The target is a bacterial HTH arsR-type domain-containing protein.

Target sequence: MKKVRELEKIVKGFANHRRIQILELLSNKPELSIFEISDILKVNFKTISQHVSRLANSGLILKRNDGSAVRHKLSSLGKSILMFLRTIE

Starting minibinder sequence: SKEEKEKMEVEKEMESVPPSDPKKLKKLAKRLKKADKKIDKKYDKAEKKADDKNPEFYLKLANKPGMSPNFRIYYLSMYELLKRAKQ

In silico complex, binder last:
Amino acid sequence: MKKVRELEKIVKGFANHRRIQILELLSNKPELSIFEISDILKVNFKTISQHVSRLANSGLILKRNDGSAVRHKLSSLGKSILMFLRTIE
Amino acid sequence: SKEEKEKMEVEKEMESVPPSDPKKLKKLAKRLKKADKKIDKKYDKAEKKADDKNPEFYLKLANKPGMSPNFRIYYLSMYELLKRAKQ
């Protein structure tokens, strides 16, 4: 059985305090660029970029290029994970 | 564990570097990527032991003294998700 493997991929994507902060931020303010996320959270651009890449690769956020910037929002899975996290708090 | 502490230290150091120092940020980003790979291997080992028949293994890890908050979130999440999947 490899259900644990599927869950591990998702949990690796969100199990970090900064990545959870990013998910919460995007739940309230979708369509942010890396720069905007960096500015709001007061965390350097490179760190945010790496966290966003990890979230996107795990399927938790979606990217959209609006011509001037790449914007980020929660995927359906990302919304479900935030609901889950609130149930274990 | 040693790998968990190393990642936590790199993350702290990286978040304290000002945006104006791109060379230092690049070096720390490489270290973070390496640390993440080591931690992912540790999670893979735990996954092989824990499979969906024994989610309590993850709870035991989450409750070990000195477990970092980020790793605690990982292990608790694995425990809860596996437990809910068995129901």
């Amino acid at each position: 059985m490899k259900k644990v493997r599927e869950l591990e991929k998702i949990v690796k994507g969100f199990a970090n305090h900064r990545r959870i902060q990013i998910l919460e931020l995007l739940s309230n303010k979708p369509e942010l660029s890396i720069f905007e996320i960096s500015d709001i959270l007061k965390v350097n651009f490179k760190t945010i970029s790496q966290h966003v890449s990890r979230l996107a690769n795990s399927g938790l956020i979606l990217k959209r290029n609006d011509g001037s910037a790449v914007r980020h929002k929660l995927s359906s899975l990302g919304k479900s994970i935030l609901m889950f996290l609130r149930t274990i708090e | 564990s040693k790998e968990e502490k190393e990642k936590m230290e790199v993350e702290k150091e990286m978040e304290s570097v000002p945006p104006s120092d791109p060379k230092k940020l690049k070096k720390l980003a490489k270290r973070l990527k390496k640390a993440d790979k080591k931690i992912d291997k540790k999670y893979d080992k735990a996954e092989k032991k824990a499979d969906d028949k024994n989610p309590e293994f993850y709870l035991k890890l989450a409750n070990k003294p000195g477990m970092s908050p980020n790793f605690r979130i990982y292990y608790l999440s694995m425990y809860e998700l596996l437990k809910r999947a068995k129901q």

All structures and binding effects described here are computed, and none has been measured.

The first step, I73S, replaces an isoleucine in the binder's helix 4 that rests on target Ala15 and Ile20. Does predicted binding rise?

No, it falls, and the starting design remains the running best. The variant cannot be placed on the target with confidence, so its contacts are unknown. A small, polar serine probably leaves uncovered the nonpolar patch that isoleucine buries.

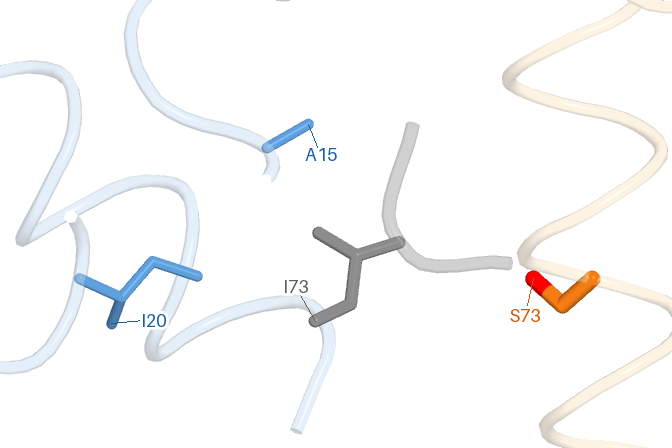
I73S laid onto the earlier design's pose, with the old side chain in gray, the new one in orange, and target Ala15 and Ile20 in blue. These views use one predicted model apiece and draw its polar contacts as dashes; a bond that most other predictions lack is treated as absent in the text.

D40E/E47K/S77F changes two helices. In binder helix 2, Asp40 touches target Lys12 and forms a salt bridge with Arg54, while Glu47 touches target Val4, pairs with Arg5 and lies near the like-charged Glu8. In helix 4, Ser77 meets target Val11, Phe14 and Phe84. How is modelled binding affected?

Negatively, so the mutations are dropped. No reliable binding geometry emerges. Lysine may repel target Arg5, and phenylalanine may crowd the serine's site, but their effects cannot be separated.

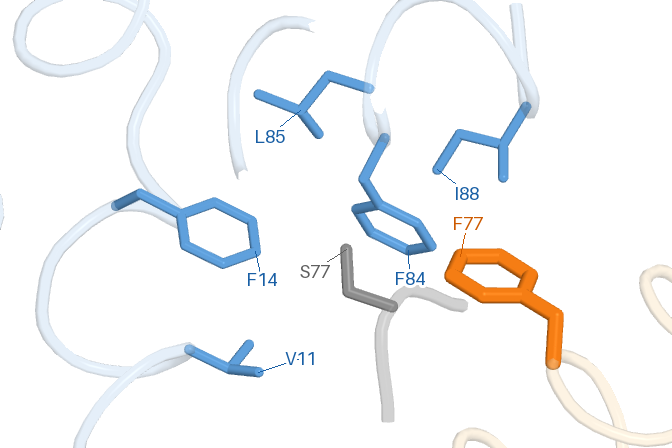
S77F laid onto the earlier pose, among target Val11, Phe14, Phe84, Leu85 and Ile88.

E47L/S77V/L82D again replaces binder Glu47, the partner of target Arg5, and Ser77, beside target Val11, Phe14 and Phe84. It also replaces Leu82, which reaches from helix 4 to target Val4 and Leu7. Is this tolerated without loss of predicted affinity?

No, affinity is expected to drop, and the starting design stays. The new contacts are uncertain. Losing a salt bridge and bringing a charge up to nonpolar side chains are both plausible costs.

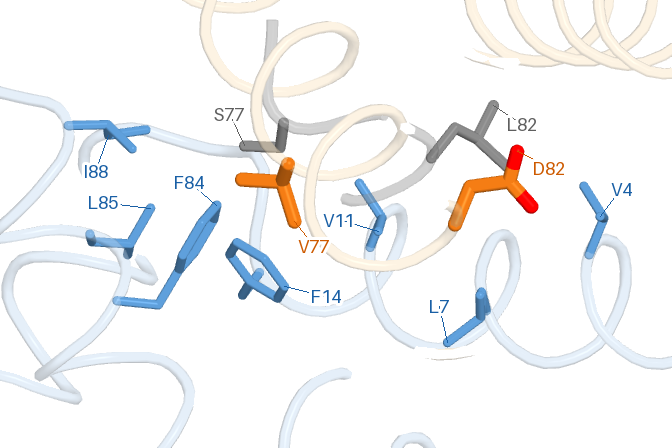
S77V and L82D, with target Val4, Leu7, Val11, Phe14 and Phe84.

L82E changes only the binder leucine that lies against target Val4 and Leu7. Is this variant predicted to bind more strongly or more weakly than the running best?

More weakly, and it is set aside. Its position on the target is unresolved, but the single mutation suggests that leucine matters here. Glutamate would likely have to shed water to sit against those hydrocarbon side chains.

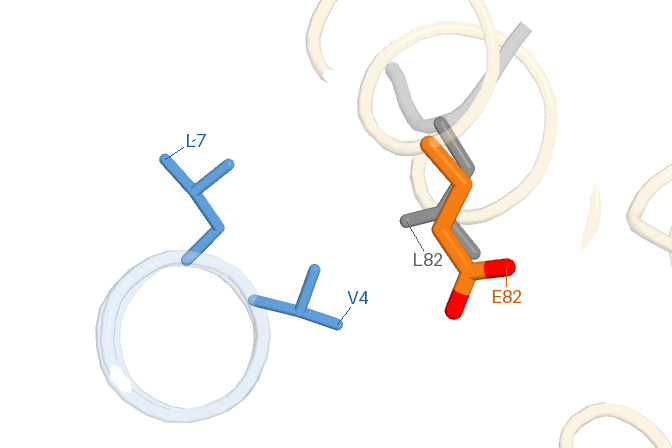
L82E beside target Val4 and Leu7.

E80V replaces a glutamate in binder helix 4 that leans on target Phe84 and Ile88. Does computed binding rise?

Yes, it rises, and this becomes the running best. Val80 keeps only the Phe84 contact, and may suit that aromatic ring better than a charged residue does. The interface also shifts elsewhere, so the cause may not be local. Binder Ile73 gains target Phe14, Asp40 moves its salt bridge from target Arg54 to Lys12, Asp44 loses its bridge to that lysine, and binder Lys7 nears the like-charged Arg54.

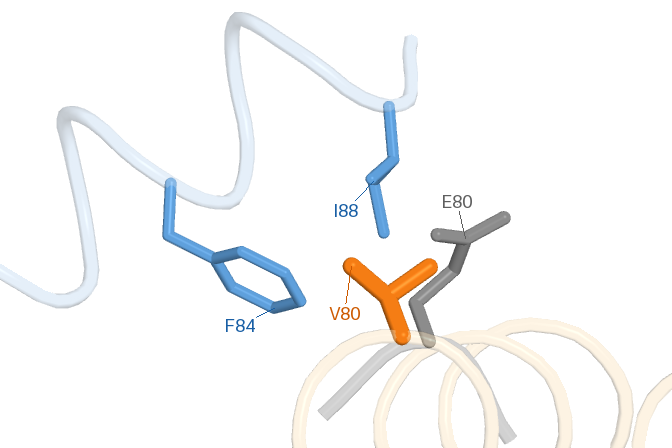
E80V beside target Phe84 and Ile88.

Y43Q/N70H/M78L alters binder Tyr43 in helix 2, which touches target Lys12, and two residues in helix 4. Asn70 meets target Asn16 and hydrogen-bonds to the His17 backbone, and Met78 covers target Leu7, Glu8 and Val11. What happens to predicted binding?

It drops sharply, so the E80V design stays. With no trustworthy model of the complex, the cause is open. Histidine may miss the backbone hydrogen bond, or branched leucine may fit poorly where flexible methionine lies.

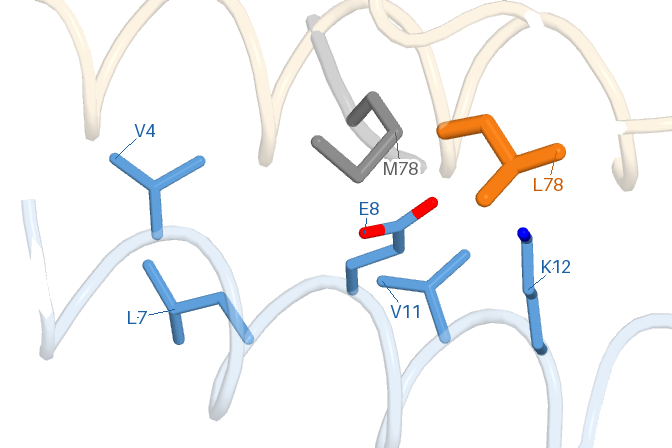
M78L with target Val4, Leu7, Glu8, Val11 and Lys12.

Y43H/M78T/L82M replaces binder Tyr43 at target Lys12, Met78 at target Leu7, Glu8 and Val11, and Leu82 at target Val4 and Leu7. Does modelled affinity survive these mutations?

No, much of it is predicted to be lost, and they are discarded. The variant has no dependable pose. Threonine may be too short to replace methionine, although this step and the previous one both also remove Tyr43, so neither position can be singled out.

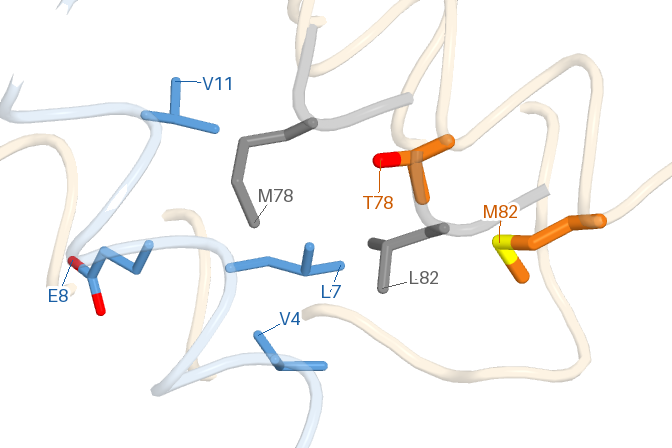
M78T and L82M laid onto the earlier pose, near target Val4, Leu7, Glu8 and Val11.

M14I/V17L/D21N involves binder helix 1 and the following loop. Met14 makes a backbone hydrogen bond with target Asn44, Val17 only grazes that residue, and Asp21 has no lasting contact. Is the variant a stronger or weaker predicted binder than the running best?

Far weaker, so it is not kept. Its placement is uncertain, and the few original contacts do not explain so large a loss.

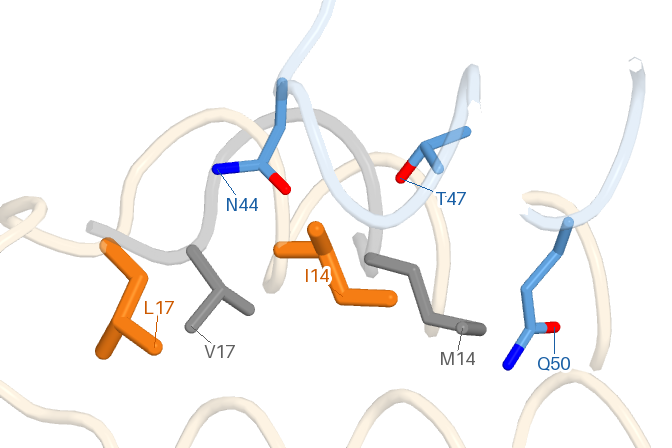
M14I and V17L near target Asn44, Thr47 and Gln50.

L82F puts an aromatic ring in place of the binder leucine that contacts target Val4 and Leu7. Is binding expected to rise?

No, it falls steeply in the prediction, and Leu82 stays. No convincing bound arrangement is found. Since glutamate and phenylalanine each do worse as single mutations, the site seems to need leucine's size and shape as well as its nonpolar character.

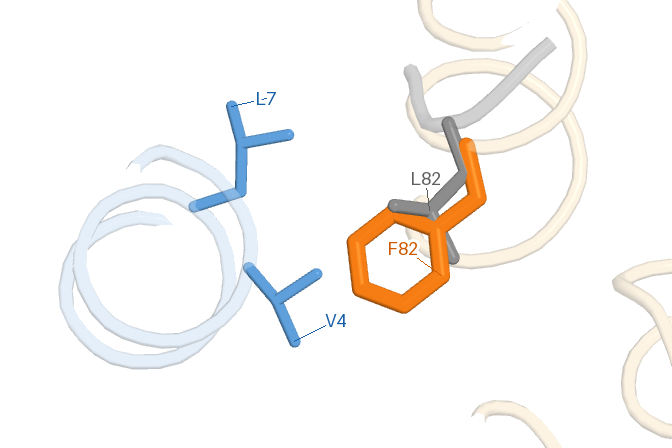
L82F beside target Val4 and Leu7.

D44K/D52F/Y74F changes binder Asp44 in helix 2, near the like-charged target Glu8, and loop residue Asp52, which brushes target Met1 and Val4. It also changes Tyr74 in helix 4, which lies on target Glu8, Val11 and Ala15. How does computed binding respond?

Very negatively, and the running best is unchanged. Lysine might be expected to attract Glu8, but any such benefit is outweighed. The variant's contacts cannot be established, leaving the loss unexplained.

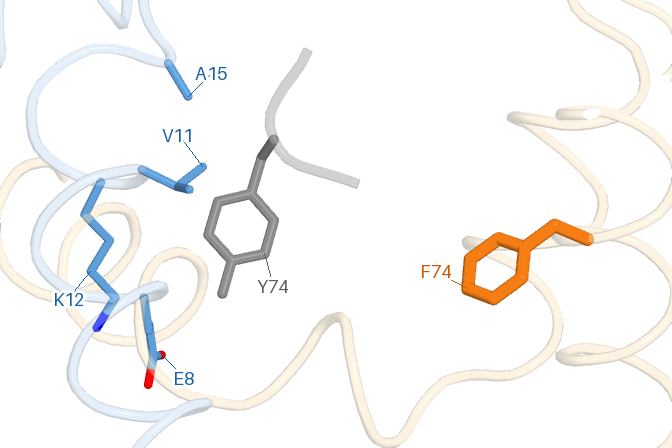
Y74F laid onto the earlier pose, with target Glu8, Val11, Lys12 and Ala15.

S77W puts the largest side chain where the binder's small serine meets target Val11, Phe14 and Phe84. Is it tolerated without loss of predicted affinity?

No, the computed loss is large, and serine is retained. Although no firm pose is available, crowding is the likely reason. The helix probably approaches the target too closely to leave room, which also fits the earlier losses in combinations carrying phenylalanine or valine here.

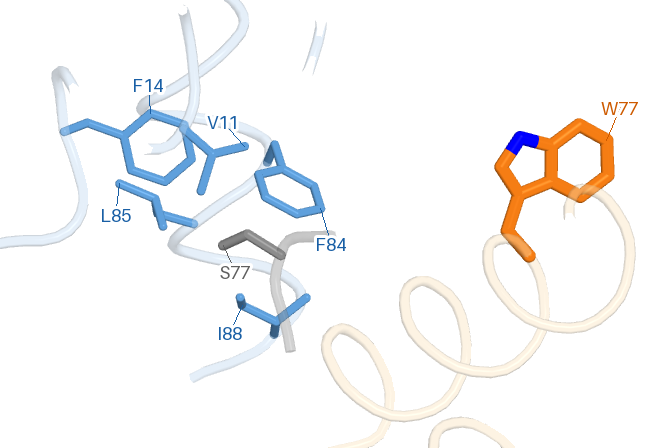
S77W laid onto the earlier pose, among target Val11, Phe14, Phe84, Leu85 and Ile88.

E15R/I73L/L81R replaces Glu15 in binder helix 1, which pairs with target Arg18 and touches Val43. In helix 4 it replaces Ile73, on target Phe14, Ala15 and Ile20, and Leu81, on target Leu7 and Phe84. Is modelled binding stronger or weaker than for the running best?

Much weaker, and none of the mutations is carried forward. The complex is too uncertain to read. One arginine could repel target Arg18 and the other could bring charge into a nonpolar patch, but neither is tested alone.

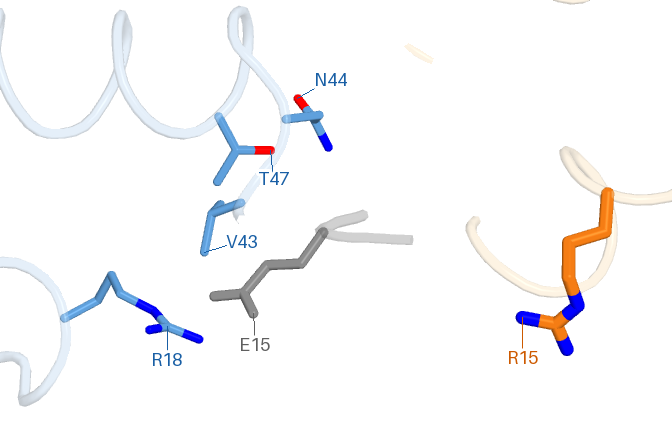
E15R laid onto the earlier pose, near target Arg18, Val43, Asn44 and Thr47.

L25Y replaces a leucine in binder helix 2 that sits against target Lys46. Does predicted binding increase?

Yes, it does, and L25Y joins E80V in the running best. Tyr25 keeps the Lys46 contact and hydrogen-bonds to both the backbone and side chain of target Thr47. Binder Glu15 and Val17 also gain backbone hydrogen bonds with target Asn44. Tyrosine probably suits this polar surface because its ring preserves packing while its hydroxyl reaches new partners.

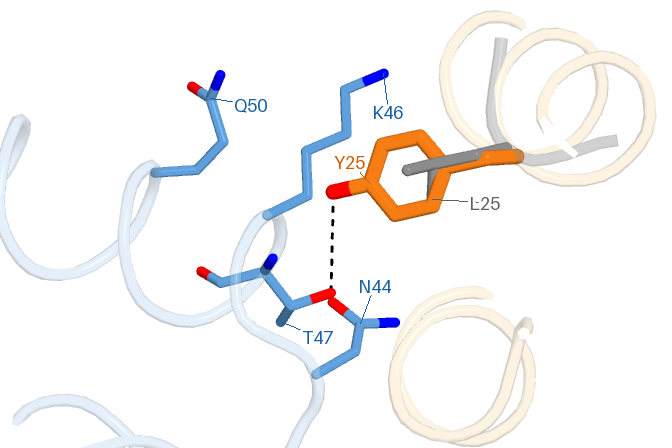
L25Y with target Asn44, Lys46, Thr47 and Gln50.

L81M exchanges the helix 4 leucine that contacts target Leu7 and Phe84 for methionine. How is predicted binding affected?

It isn't, really, so the running best keeps Leu81. Met81 holds both contacts and also reaches target Val11 and Phe14. The extra packing may be offset by the cost of ordering a more flexible side chain.

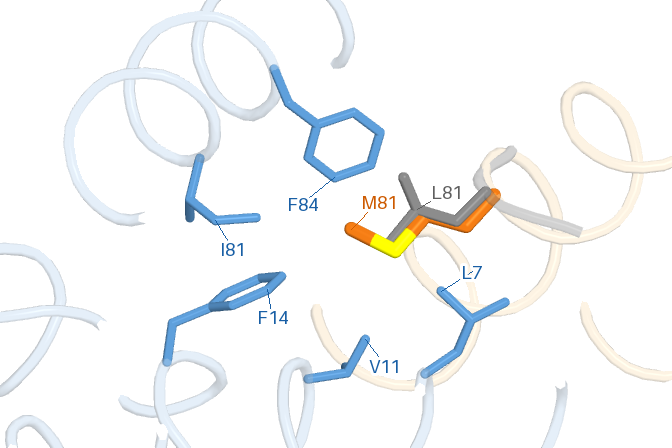
L81M among target Leu7, Val11, Phe14, Ile81 and Phe84.

A29D/D36E/K42E lies entirely in binder helix 2. Asp36 forms a salt bridge with target Arg54, while Ala29 and Lys42 make no persistent contact. Are these mutations tolerated without loss of computed affinity?

Yes, and predicted affinity even improves, making this the running best. Glu36 keeps the bridge, Asp29 just brushes target Gln50, and Glu42 still has no regular partner. These contacts explain little. Added negative charge may complement the target's many basic residues, or glutamate may reach Arg54 more comfortably.

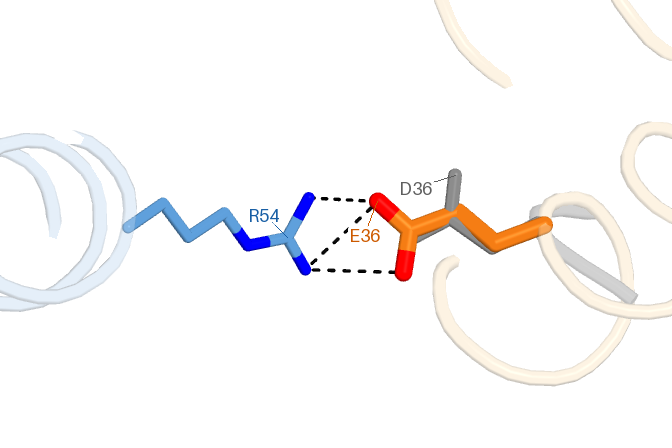
D36E beside target Arg54.

E15N/R72K/V80E replaces binder Glu15, which pairs with target Arg18, touches Val43 and makes backbone hydrogen bonds with Asn44. In helix 4 it changes Arg72, which has no stable contact, and returns Val80, on target Phe84, to glutamate. Is the variant predicted to be stronger or weaker than the running best?

Stronger, and all three mutations are kept. Asn15 nestles against target Asn44 and hydrogen-bonds to its backbone, while binder Glu11 takes over the Arg18 salt bridge and gives up a hydrogen bond to target Asn16. Binder Met14 gains packing on Asn44 as Val17 loses its bond there. Glu80 touches target Phe84 and Ile88 again, and Lys72 stays unengaged. The rearrangement around helix 1 may outweigh valine's earlier advantage, or that advantage may depend on context.

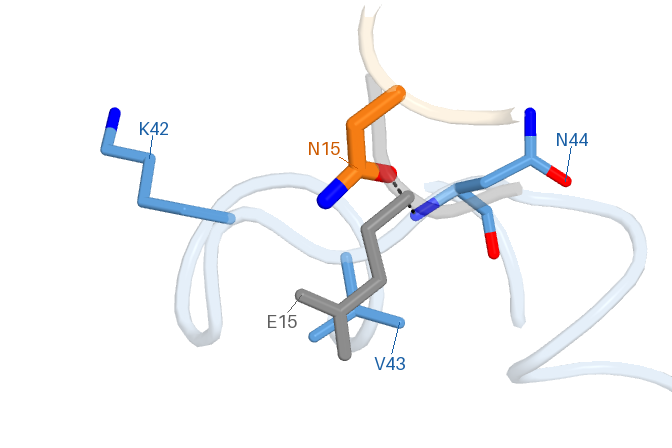
E15N with the old binder laid onto the new pose, near target Lys42, Val43 and Asn44.

Y25L/D52P/N70S replaces three hydrogen-bonding binder residues. Tyr25 now bonds to and rests on target Asn44. Loop residue Asp52 touches target Lys2 and Lys3 and bonds to the backbone of Lys3 and Val4. Asn70 touches target Asn16 and bonds to the backbone and side chain of His17. Does modelled binding rise?

No, it falls a long way, and the running best stands. Leu25 only skims target Asn44 and Lys46, Pro52 lies against target Met1 and Val4, and Ser70 scarcely reaches target Ala15 and Asn16. Binder Glu11 also loses its bridge to Arg18. The missing hydrogen bonds probably explain the drop, though each site's share is unknown.

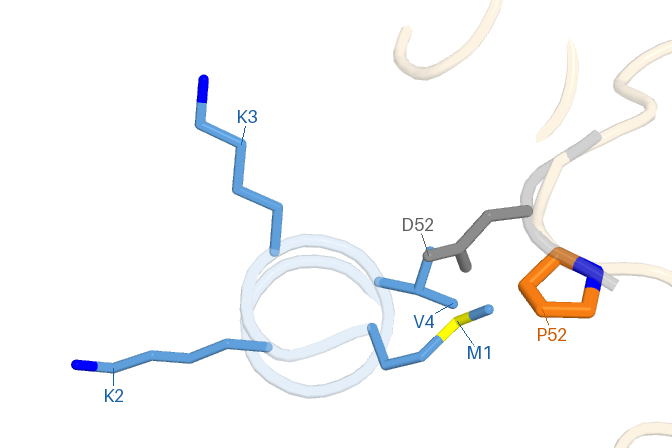
D52P with target Met1, Lys2, Lys3 and Val4.

Which design is best overall?

It carries E15N/L25Y/A29D/D36E/K42E/R72K, has a confidently modelled interface, and is predicted to bind far better than the starting design.

Final sequence: SKEEKEKMEVEKEMNSVPPSDPKKYKKLDKRLKKAEKKIDKEYDKAEKKADDKNPEFYLKLANKPGMSPNFKIYYLSMYELLKRAKQ

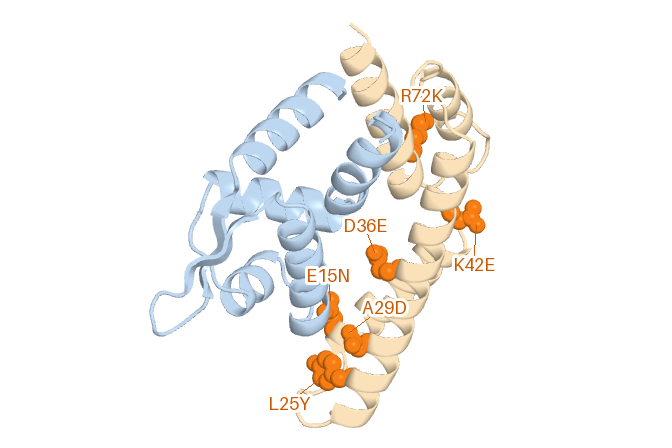
The whole final complex, with the target in pale blue, the binder in pale orange, and side chains that differ from the start as orange spheres.

What does this target want from a binder?

The predictions favor a closely fitted helix 4 against the target's nonpolar surface of Val4, Leu7, Val11, Phe14, Ala15, Ile20 and Phe84. Single mutations support isoleucine at binder position 73, a small residue at 77 and leucine at 82, while 81 accepts leucine or methionine. Binder Tyr74 and Met78 share this face, though they are changed only in combinations.

Around that core, the predictions favor hydrogen bonds and complementary charge. Binder Tyr25, near target Asn44 and Thr47, has the clearest support. Grouped mutations and modelled contacts also point to binder Asn15, Asp52 and Asn70 for bonding to the target's backbone, and to acidic residues at 11, 36 and 40 facing target Arg18, Arg19 and Arg54. They disfavor serine at binder position 73, bulk at 77, an acidic residue or phenylalanine at 82, and stripping the hydrogen bonds from the rim of the interface.